Client: The target is a bacterial DUF5615 domain-containing protein: MRLLLDENLPHEFRNDIVGHQCETVAYNGWSGKRNGDLLRTAAAAGFDALVTNDSNIPHQQNIAALPLSIVNLLAPTNNLEDLRPLVPALLESLQALEANQVTYVR

The starting nanobody, numbered sequentially, is: QGQLVESGGGLVQPGGSLRLSCADAGDILGQYANAWYRQAPGKERELVARILTSGSPKYADFVKGRFTISRDNAKSTLYLQMNSLKPEDTAMYYCARHDIRPIFKIYWGQGTRVTVSA

Predicted starting complex, target first:
Amino acid sequence: MRLLLDENLPHEFRNDIVGHQCETVAYNGWSGKRNGDLLRTAAAAGFDALVTNDSNIPHQQNIAALPLSIVNLLAPTNNLEDLRPLVPALLESLQALEANQVTYVR
Amino acid sequence: QGQLVESGGGLVQPGGSLRLSCADAGDILGQYANAWYRQAPGKERELVARILTSGSPKYADFVKGRFTISRDNAKSTLYLQMNSLKPEDTAMYYCARHDIRPIFKIYWGQGTRVTVSA
Repeated sequence: MRLLLDENLPHEFRNDIVGHQCETVAYNGWSGKRNGDLLRTAAAAGFDALVTNDSNIPHQQNIAALPLSIVNLLAPTNNLEDLRPLVPALLESLQALEANQVTYVR
Repeated sequence: QGQLVESGGGLVQPGGSLRLSCADAGDILGQYANAWYRQAPGKERELVARILTSGSPKYADFVKGRFTISRDNAKSTLYLQMNSLKPEDTAMYYCARHDIRPIFKIYWGQGTRVTVSA
């Protein structure tokens, strides 16, 4: 899968997501895009999902017209030490990923 | 939580076939993505095949067209048709339900053993 990592996640986190193409918002030159515009832009570029730790992103969206699937990590912080324990559950959730869906991972 | 119960495992010769079944006592199978996993001795549990709520199947690369996942929603039963079995397919096979609400979680069956040997 092609996964977009939200700009608030550590750049190094992409290395923990084995078996997928992970790119950051900054690497694509999309820093600062508003969430709805970011999702539409990423969908047009062929990404399968946004990975984020910010629960505000899915709450701001019209779920019936969601342009891109969202995987929301429910970690205490965005530090690697709090994100890495979620990687096994993250990878498993990607096997059940359906189009245009919000999935929460803890 | 619905209980998942696998059946259909057994001893089979290389090249043989088996059909695994997984009954969902909670009768909610079709409301979720479902999957078959396996765990061979000394190896980690790995995905064999999954089927989305839409009915869209996906297979692990090692399946190479030999297995077919299917689901009968009226009977709340998940199937795995395994053809052209190899010794490498020897493992415990688990039925799973991929629940995405409120938080992603996998519910596992107890497993059924498949042994492929001459």

Consultant: All structures and binding outcomes here are predictions, with no affinity measurements behind them.

Client: What does L52G do in the binder's CDR2?

Consultant: Predicted affinity decreases. L52 rests against target A96 and E98, and the mutant has no reliable pose. Glycine removes the whole side chain, which probably leaves that patch uncovered. The starting design remains the current lead.

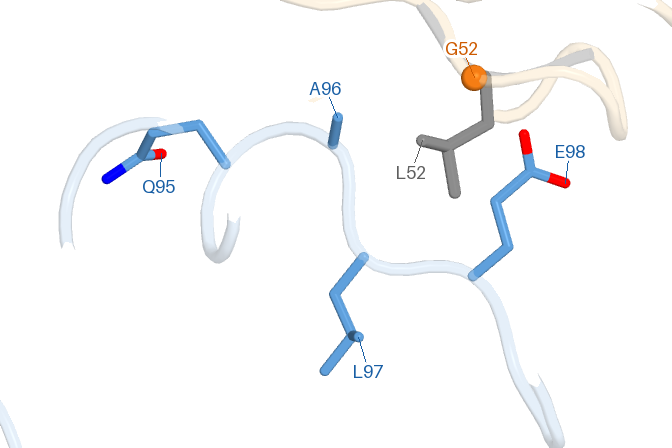
L52G overlaid on the earlier pose near target Q95 to E98, with the old side chain gray, the new residue orange and target residues blue. Only one of the repeated predictions is pictured each time, with dashes for its possible hydrogen bonds; the description keeps to bonds found in a majority of the models.

Client: And R50T/L52I, both in CDR2?

Consultant: This mutant is predicted to bind more weakly. R50 hydrogen-bonds to the backbone of target Q95, which threonine may be too short to reach, while isoleucine changes the shape facing A96. With no dependable pose, neither effect can be singled out.

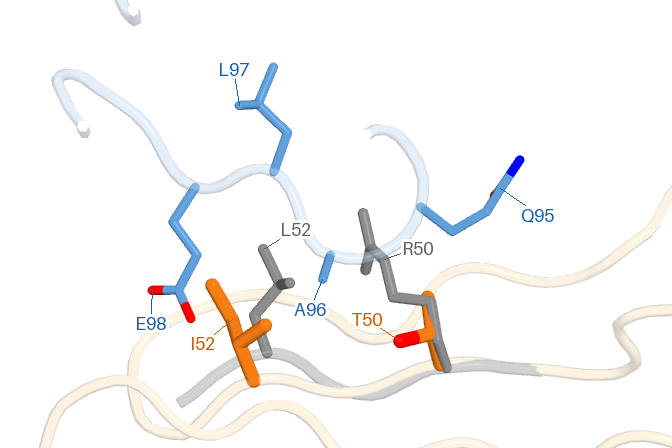
R50T/L52I overlaid on the earlier pose, beside target Q95 to E98.

Client: What about T53Y/I100P/I103E, spanning CDR2 and CDR3?

Consultant: Predicted affinity falls, and the binder's placement becomes uncertain. In the current lead, T53 hydrogen-bonds to target E98, I100 grazes Q101, and I103 lies against target L74, Y104, V105 and R106. Putting a charge into that partly nonpolar patch is one possible cost.

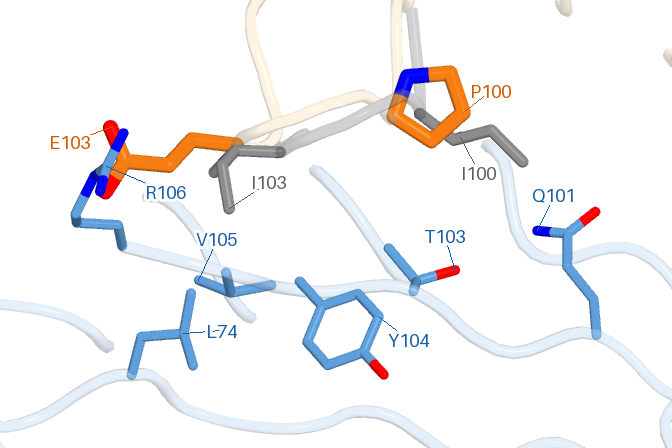
I100P/I103E on the earlier pose, with target L74, Q101 and T103 to R106.

Client: How does L52Y/I100N/P102Y fare?

Consultant: Weaker binding is predicted. The leucine over target A96 and E98 becomes a larger ring, while I100 and P102 start with only glancing contacts, to target Q101 and Y104 respectively. No clear pose emerges to show which mutation is responsible.

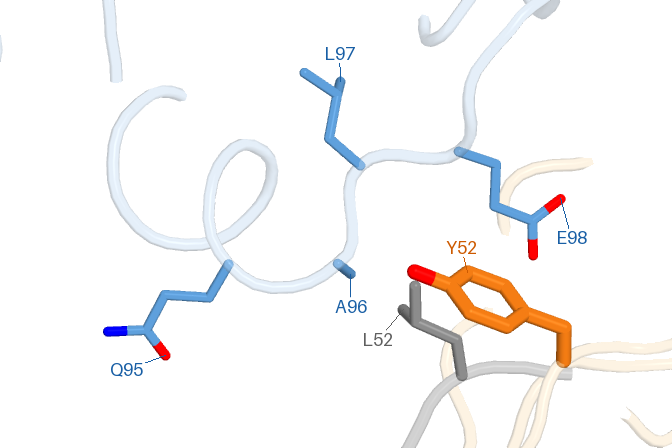
L52Y beside target Q95 to E98.

Client: What happens with R50I/S54Y/I103L?

Consultant: Predicted affinity decreases. Isoleucine cannot make R50's side-chain hydrogen bond to target Q95, tyrosine adds bulk where S54 skims E98, and leucine reshapes the contact around L74. Any of these could matter, since the mutant's pose is unresolved.

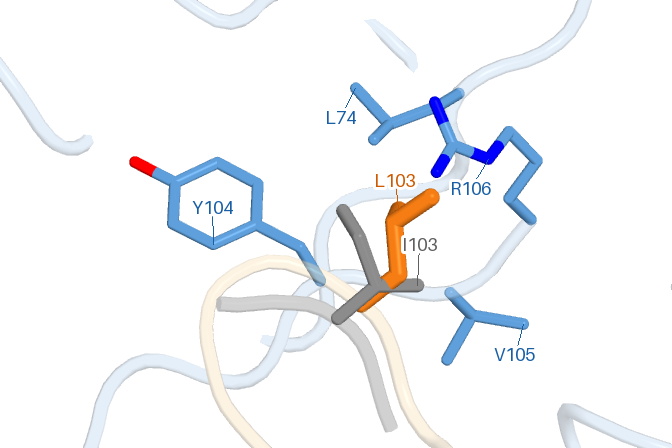
I103L on the earlier pose, among target L74, Y104, V105 and R106.

Client: And R50Y/I106N?

Consultant: It is predicted to bind more weakly, so the start is still the current lead. The mutations replace the arginine bonded to target Q95 and the CDR3 isoleucine lying against E92. Both contacts may suffer, though there is no trustworthy pose to confirm it.

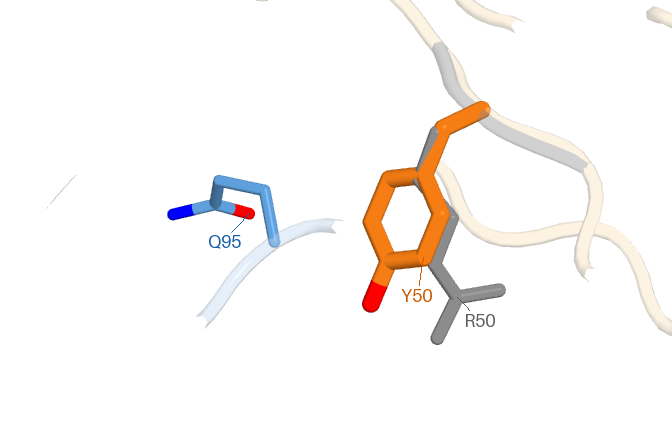
R50Y overlaid on the earlier pose, next to target Q95.

Client: What does H98F/I100N do in CDR3?

Consultant: Predicted affinity increases greatly, and this becomes the current lead. F98 sits against target A96 as histidine did. N100 brushes target Q101 and now T103, while binder I103 loses contact with V105. These small shifts don't explain so large a gain. Asparagine may suit its polar neighbors better than isoleucine, but the two mutations arrive together.

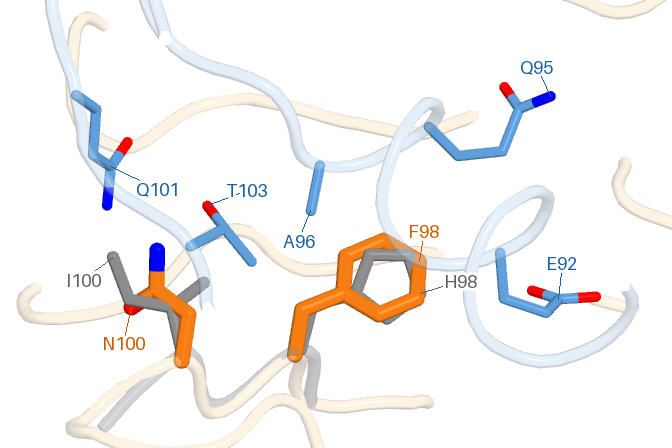
H98F/I100N with target E92, Q95, A96, Q101 and T103.

Client: From there, what about F98M/N100Y?

Consultant: Predicted affinity drops sharply, with no reliable pose. A flexible chain replaces the ring on target A96, and a bulky ring replaces the small amide near target Q101 and T103. Crowding is plausible, but unproven.

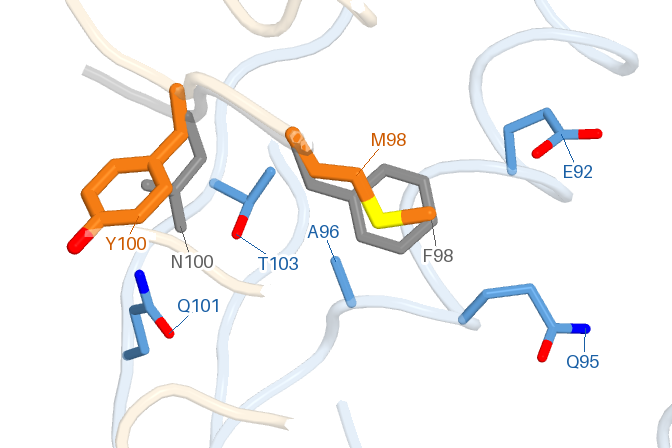
F98M/N100Y on the earlier pose, near target A96, Q101 and T103.

Client: And N100E alone?

Consultant: That mutant is predicted to bind far more weakly and cannot be placed with confidence. Although N100 only brushes target Q101 and T103, its identity matters. Glutamate is longer and negatively charged, so the site seems to prefer a compact, neutral group.

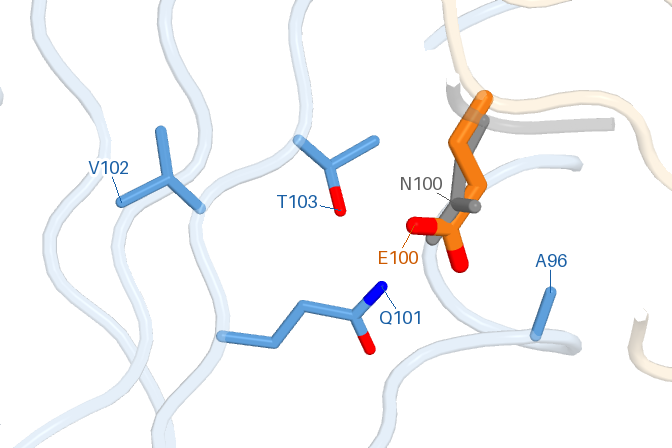
N100E on the earlier pose, beside target A96 and Q101 to T103.

Client: How about F98L/P102G/F104P, all in CDR3?

Consultant: Predicted affinity decreases. L98 still meets target A96, G102 gains backbone hydrogen bonds to target V102 and Y104, and N100 gains bonds to target S93, A96 and T103. However, proline lacks a backbone NH, and binder position 104 loses its bond to target Y104 and its packing against E92 and S93, keeping only T103. Binder A33, R50 and I103 also lose packing against A96, Q95 and L74 respectively. The losses apparently outweigh the new bonds.

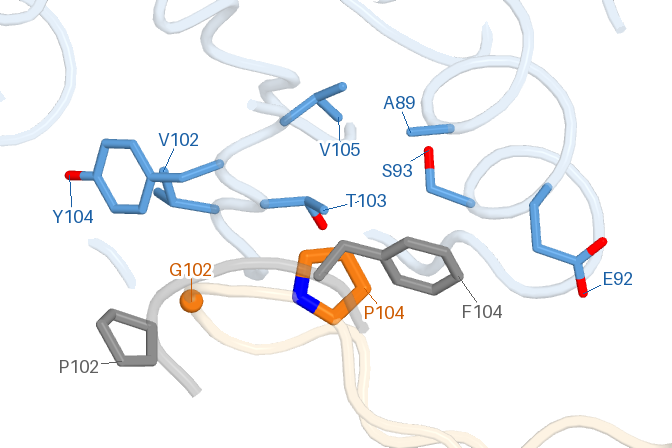
P102G/F104P with target A89, E92, S93 and V102 to V105.

Client: What does T53S/S54T change?

Consultant: Predicted affinity is essentially unchanged, and the current lead stays. S53 gives up some packing but keeps both the backbone and side-chain hydrogen bonds to target E98, which position 54 still only skims. The hydroxyl at 53 seems to matter more than the methyl group.

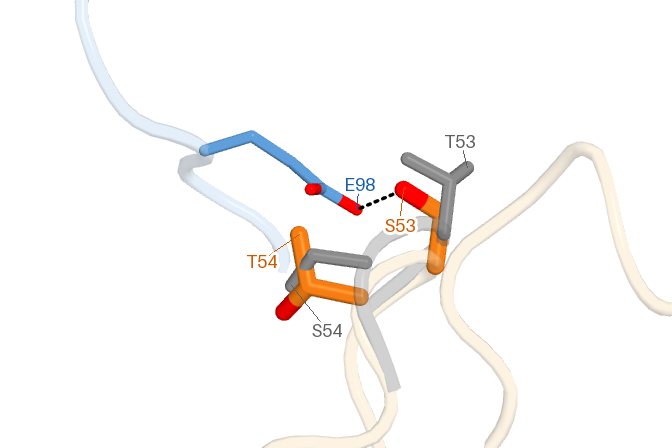
T53S/S54T beside target E98.

Client: And P102G by itself?

Consultant: It is predicted to bind more tightly and joins H98F/I100N in the current lead. Proline hardly reaches target Y104, whereas glycine forms a backbone-to-backbone hydrogen bond with it. Binder N100 also gains a bond to the backbone of A96. Glycine's free NH and flexibility probably help CDR3 pair with the target strand.

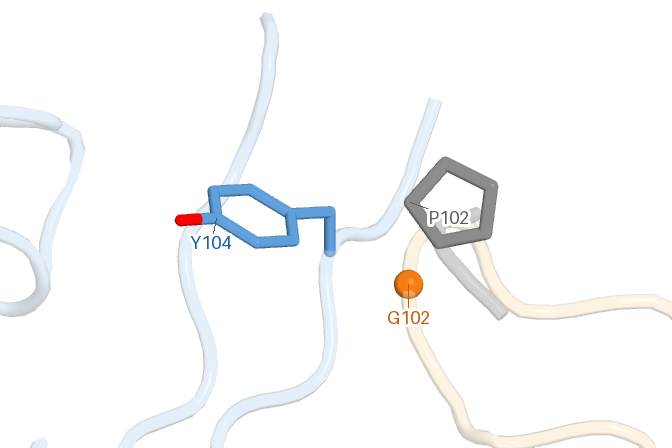
P102G next to target Y104.

Client: What about A33N/N100L, in CDR1 and CDR3?

Consultant: A large decrease in affinity is predicted, and the pose is uncertain. In the current lead, A33 rests on target A96, and N100 hydrogen-bonds to Q101 and the A96 backbone. Leucine's side chain cannot form such bonds, and asparagine at 33 may crowd A96.

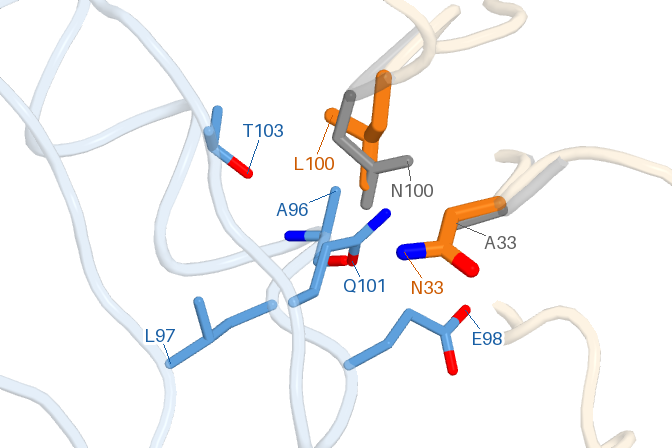
A33N/N100L on the earlier pose, with target A96 to E98, Q101 and T103.

Client: How does Q31L/N34T/F98H compare?

Consultant: Predicted affinity increases, making this the current lead. CDR1 positions 31 and 34 have no lasting target contact before or after, and H98 meets A96 as phenylalanine did. Binder A33 trades packing on A96 for a backbone hydrogen bond to target E98, R50 trades its Q95 bond for packing on A96, and binder Y37 loses a bond to E92. The loops may settle differently, but no single mutation can take the credit.

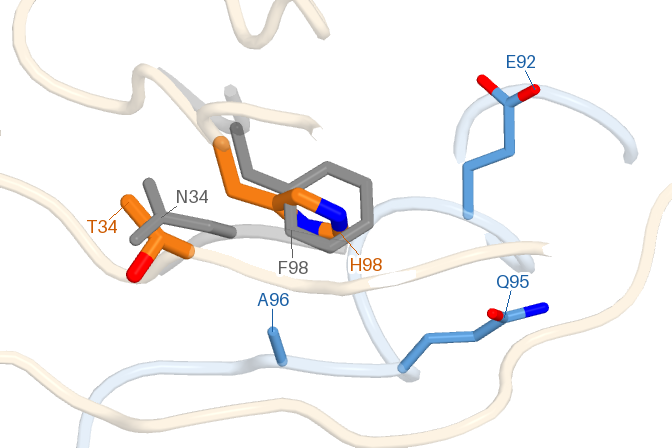
N34T/F98H with target E92, Q95 and A96.

Client: And R50E/H98I?

Consultant: Much weaker binding is predicted, with no settled pose. Both R50 and H98 lie against target A96. Glutamate reverses a charge facing a stretch that carries target E92 and E98, so repulsion may contribute, as may losing the histidine ring.

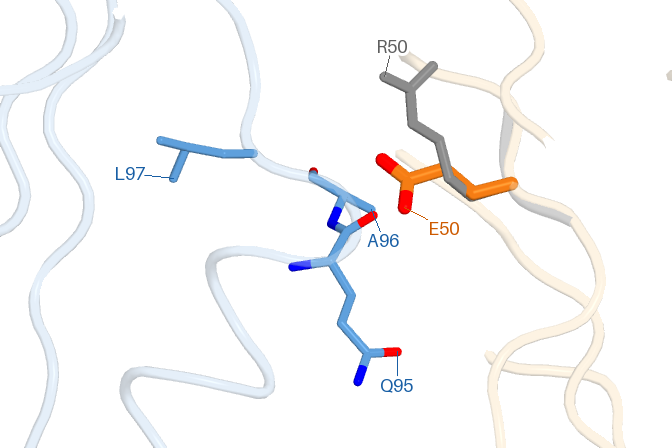
R50E overlaid on the earlier pose, near target Q95 to L97.

Client: What does I103S do?

Consultant: Predicted affinity goes down. Isoleucine nestles against target L74 and R106, while serine offers just a hydrogen bond to R106. That bond, probably in competition with water, seems not to repay the lost nonpolar contact.

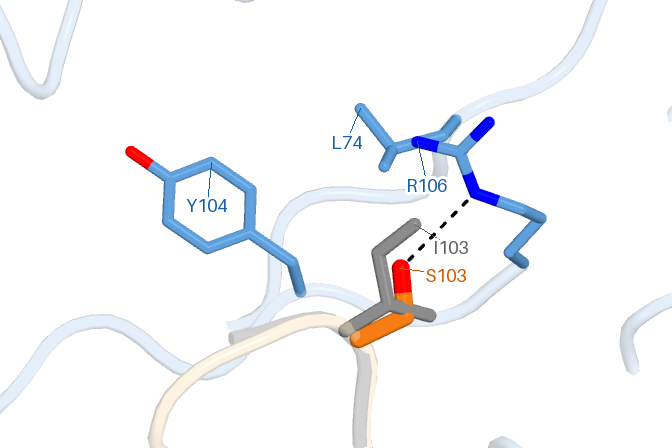
I103S with target L74, Y104 and R106.

Client: How about L52E/H98F?

Consultant: This mutant is predicted to bind far more weakly and has no dependable pose. L52 covers target A96 and E98, and H98 also touches A96. Earlier leads tolerate F98, so suspicion falls on placing glutamate beside the target's E98, though the pair doesn't isolate it.

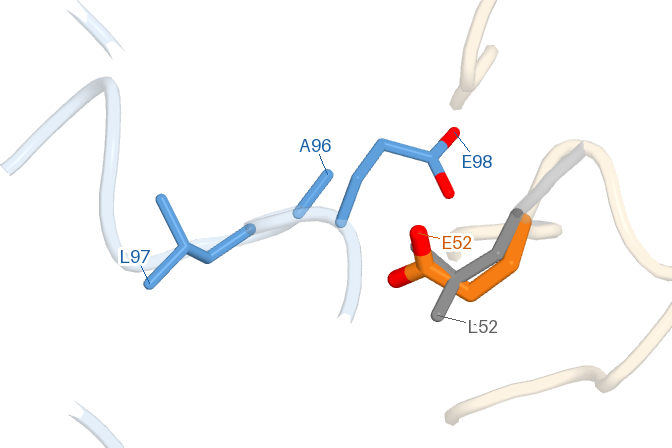
L52E on the earlier pose, beside target A96 to E98.

Client: And L52W/N100H/I103Y?

Consultant: Predicted affinity decreases steeply. Larger rings replace L52 on target A96 and E98, N100 at target Q101 and T103, and I103 on target L74 and R106. They may not fit, but the pose is too uncertain to say where.

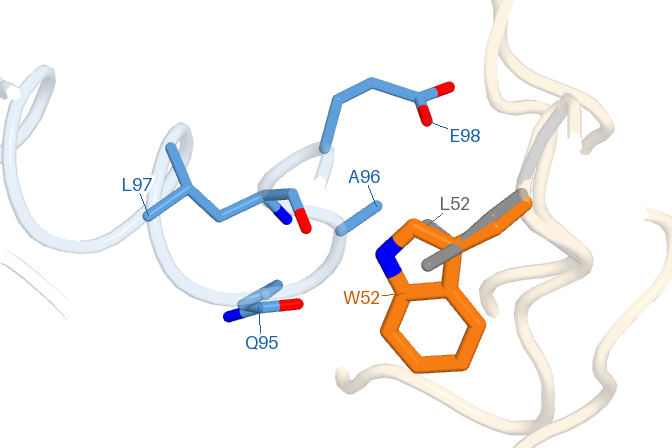
L52W beside target Q95 to E98.

Client: Which design comes out best overall?

Consultant: The one carrying Q31L/N34T/I100N/P102G, with position 98 back to its starting histidine. It is predicted to bind far more tightly than the start, and its interface is modelled with confidence.

Its sequence is: QGQLVESGGGLVQPGGSLRLSCADAGDILGLYATAWYRQAPGKERELVARILTSGSPKYADFVKGRFTISRDNAKSTLYLQMNSLKPEDTAMYYCARHDNRGIFKIYWGQGTRVTVSA

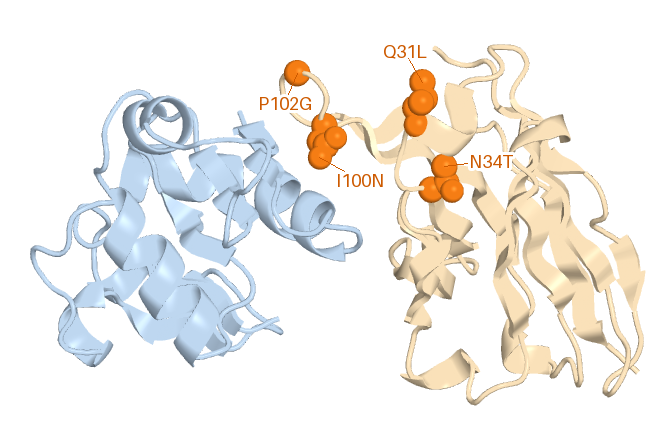
The whole final complex, with the target pale blue, the binder pale orange and side chains that differ from the start as orange spheres.

Client: So what does this target want from a binder?

Consultant: The predictions favor covering the target's helix from E92 to Q95 and the loop at A96 and E98, while CDR3 pairs with the strand at target Y104. That pairing uses the backbones of binder G102 and F104, with F104 also resting against target E92, S93 and T103. Nearby, they favor a small neutral amide at binder position 100, bonding to Q101, and a nonpolar isoleucine at 103, against target L74 and R106.

Around A96, the preferred binder residues are R50, L52 and a ring at 98, either histidine or phenylalanine. Target E98 takes hydrogen bonds from the A33 backbone and from a small hydroxyl residue at 53. Binder I106 and framework L47 contact E92 and Q95 respectively, though neither is tested alone.

The predictions argue against glycine at binder position 52, glutamate at 100 and serine at 103. Less directly, because the evidence comes from combined mutations, they disfavor acidic residues at 50 or 52, bulky rings at 52 or 100, and proline at 104. New hydrogen bonds appear to help most when the existing packing survives.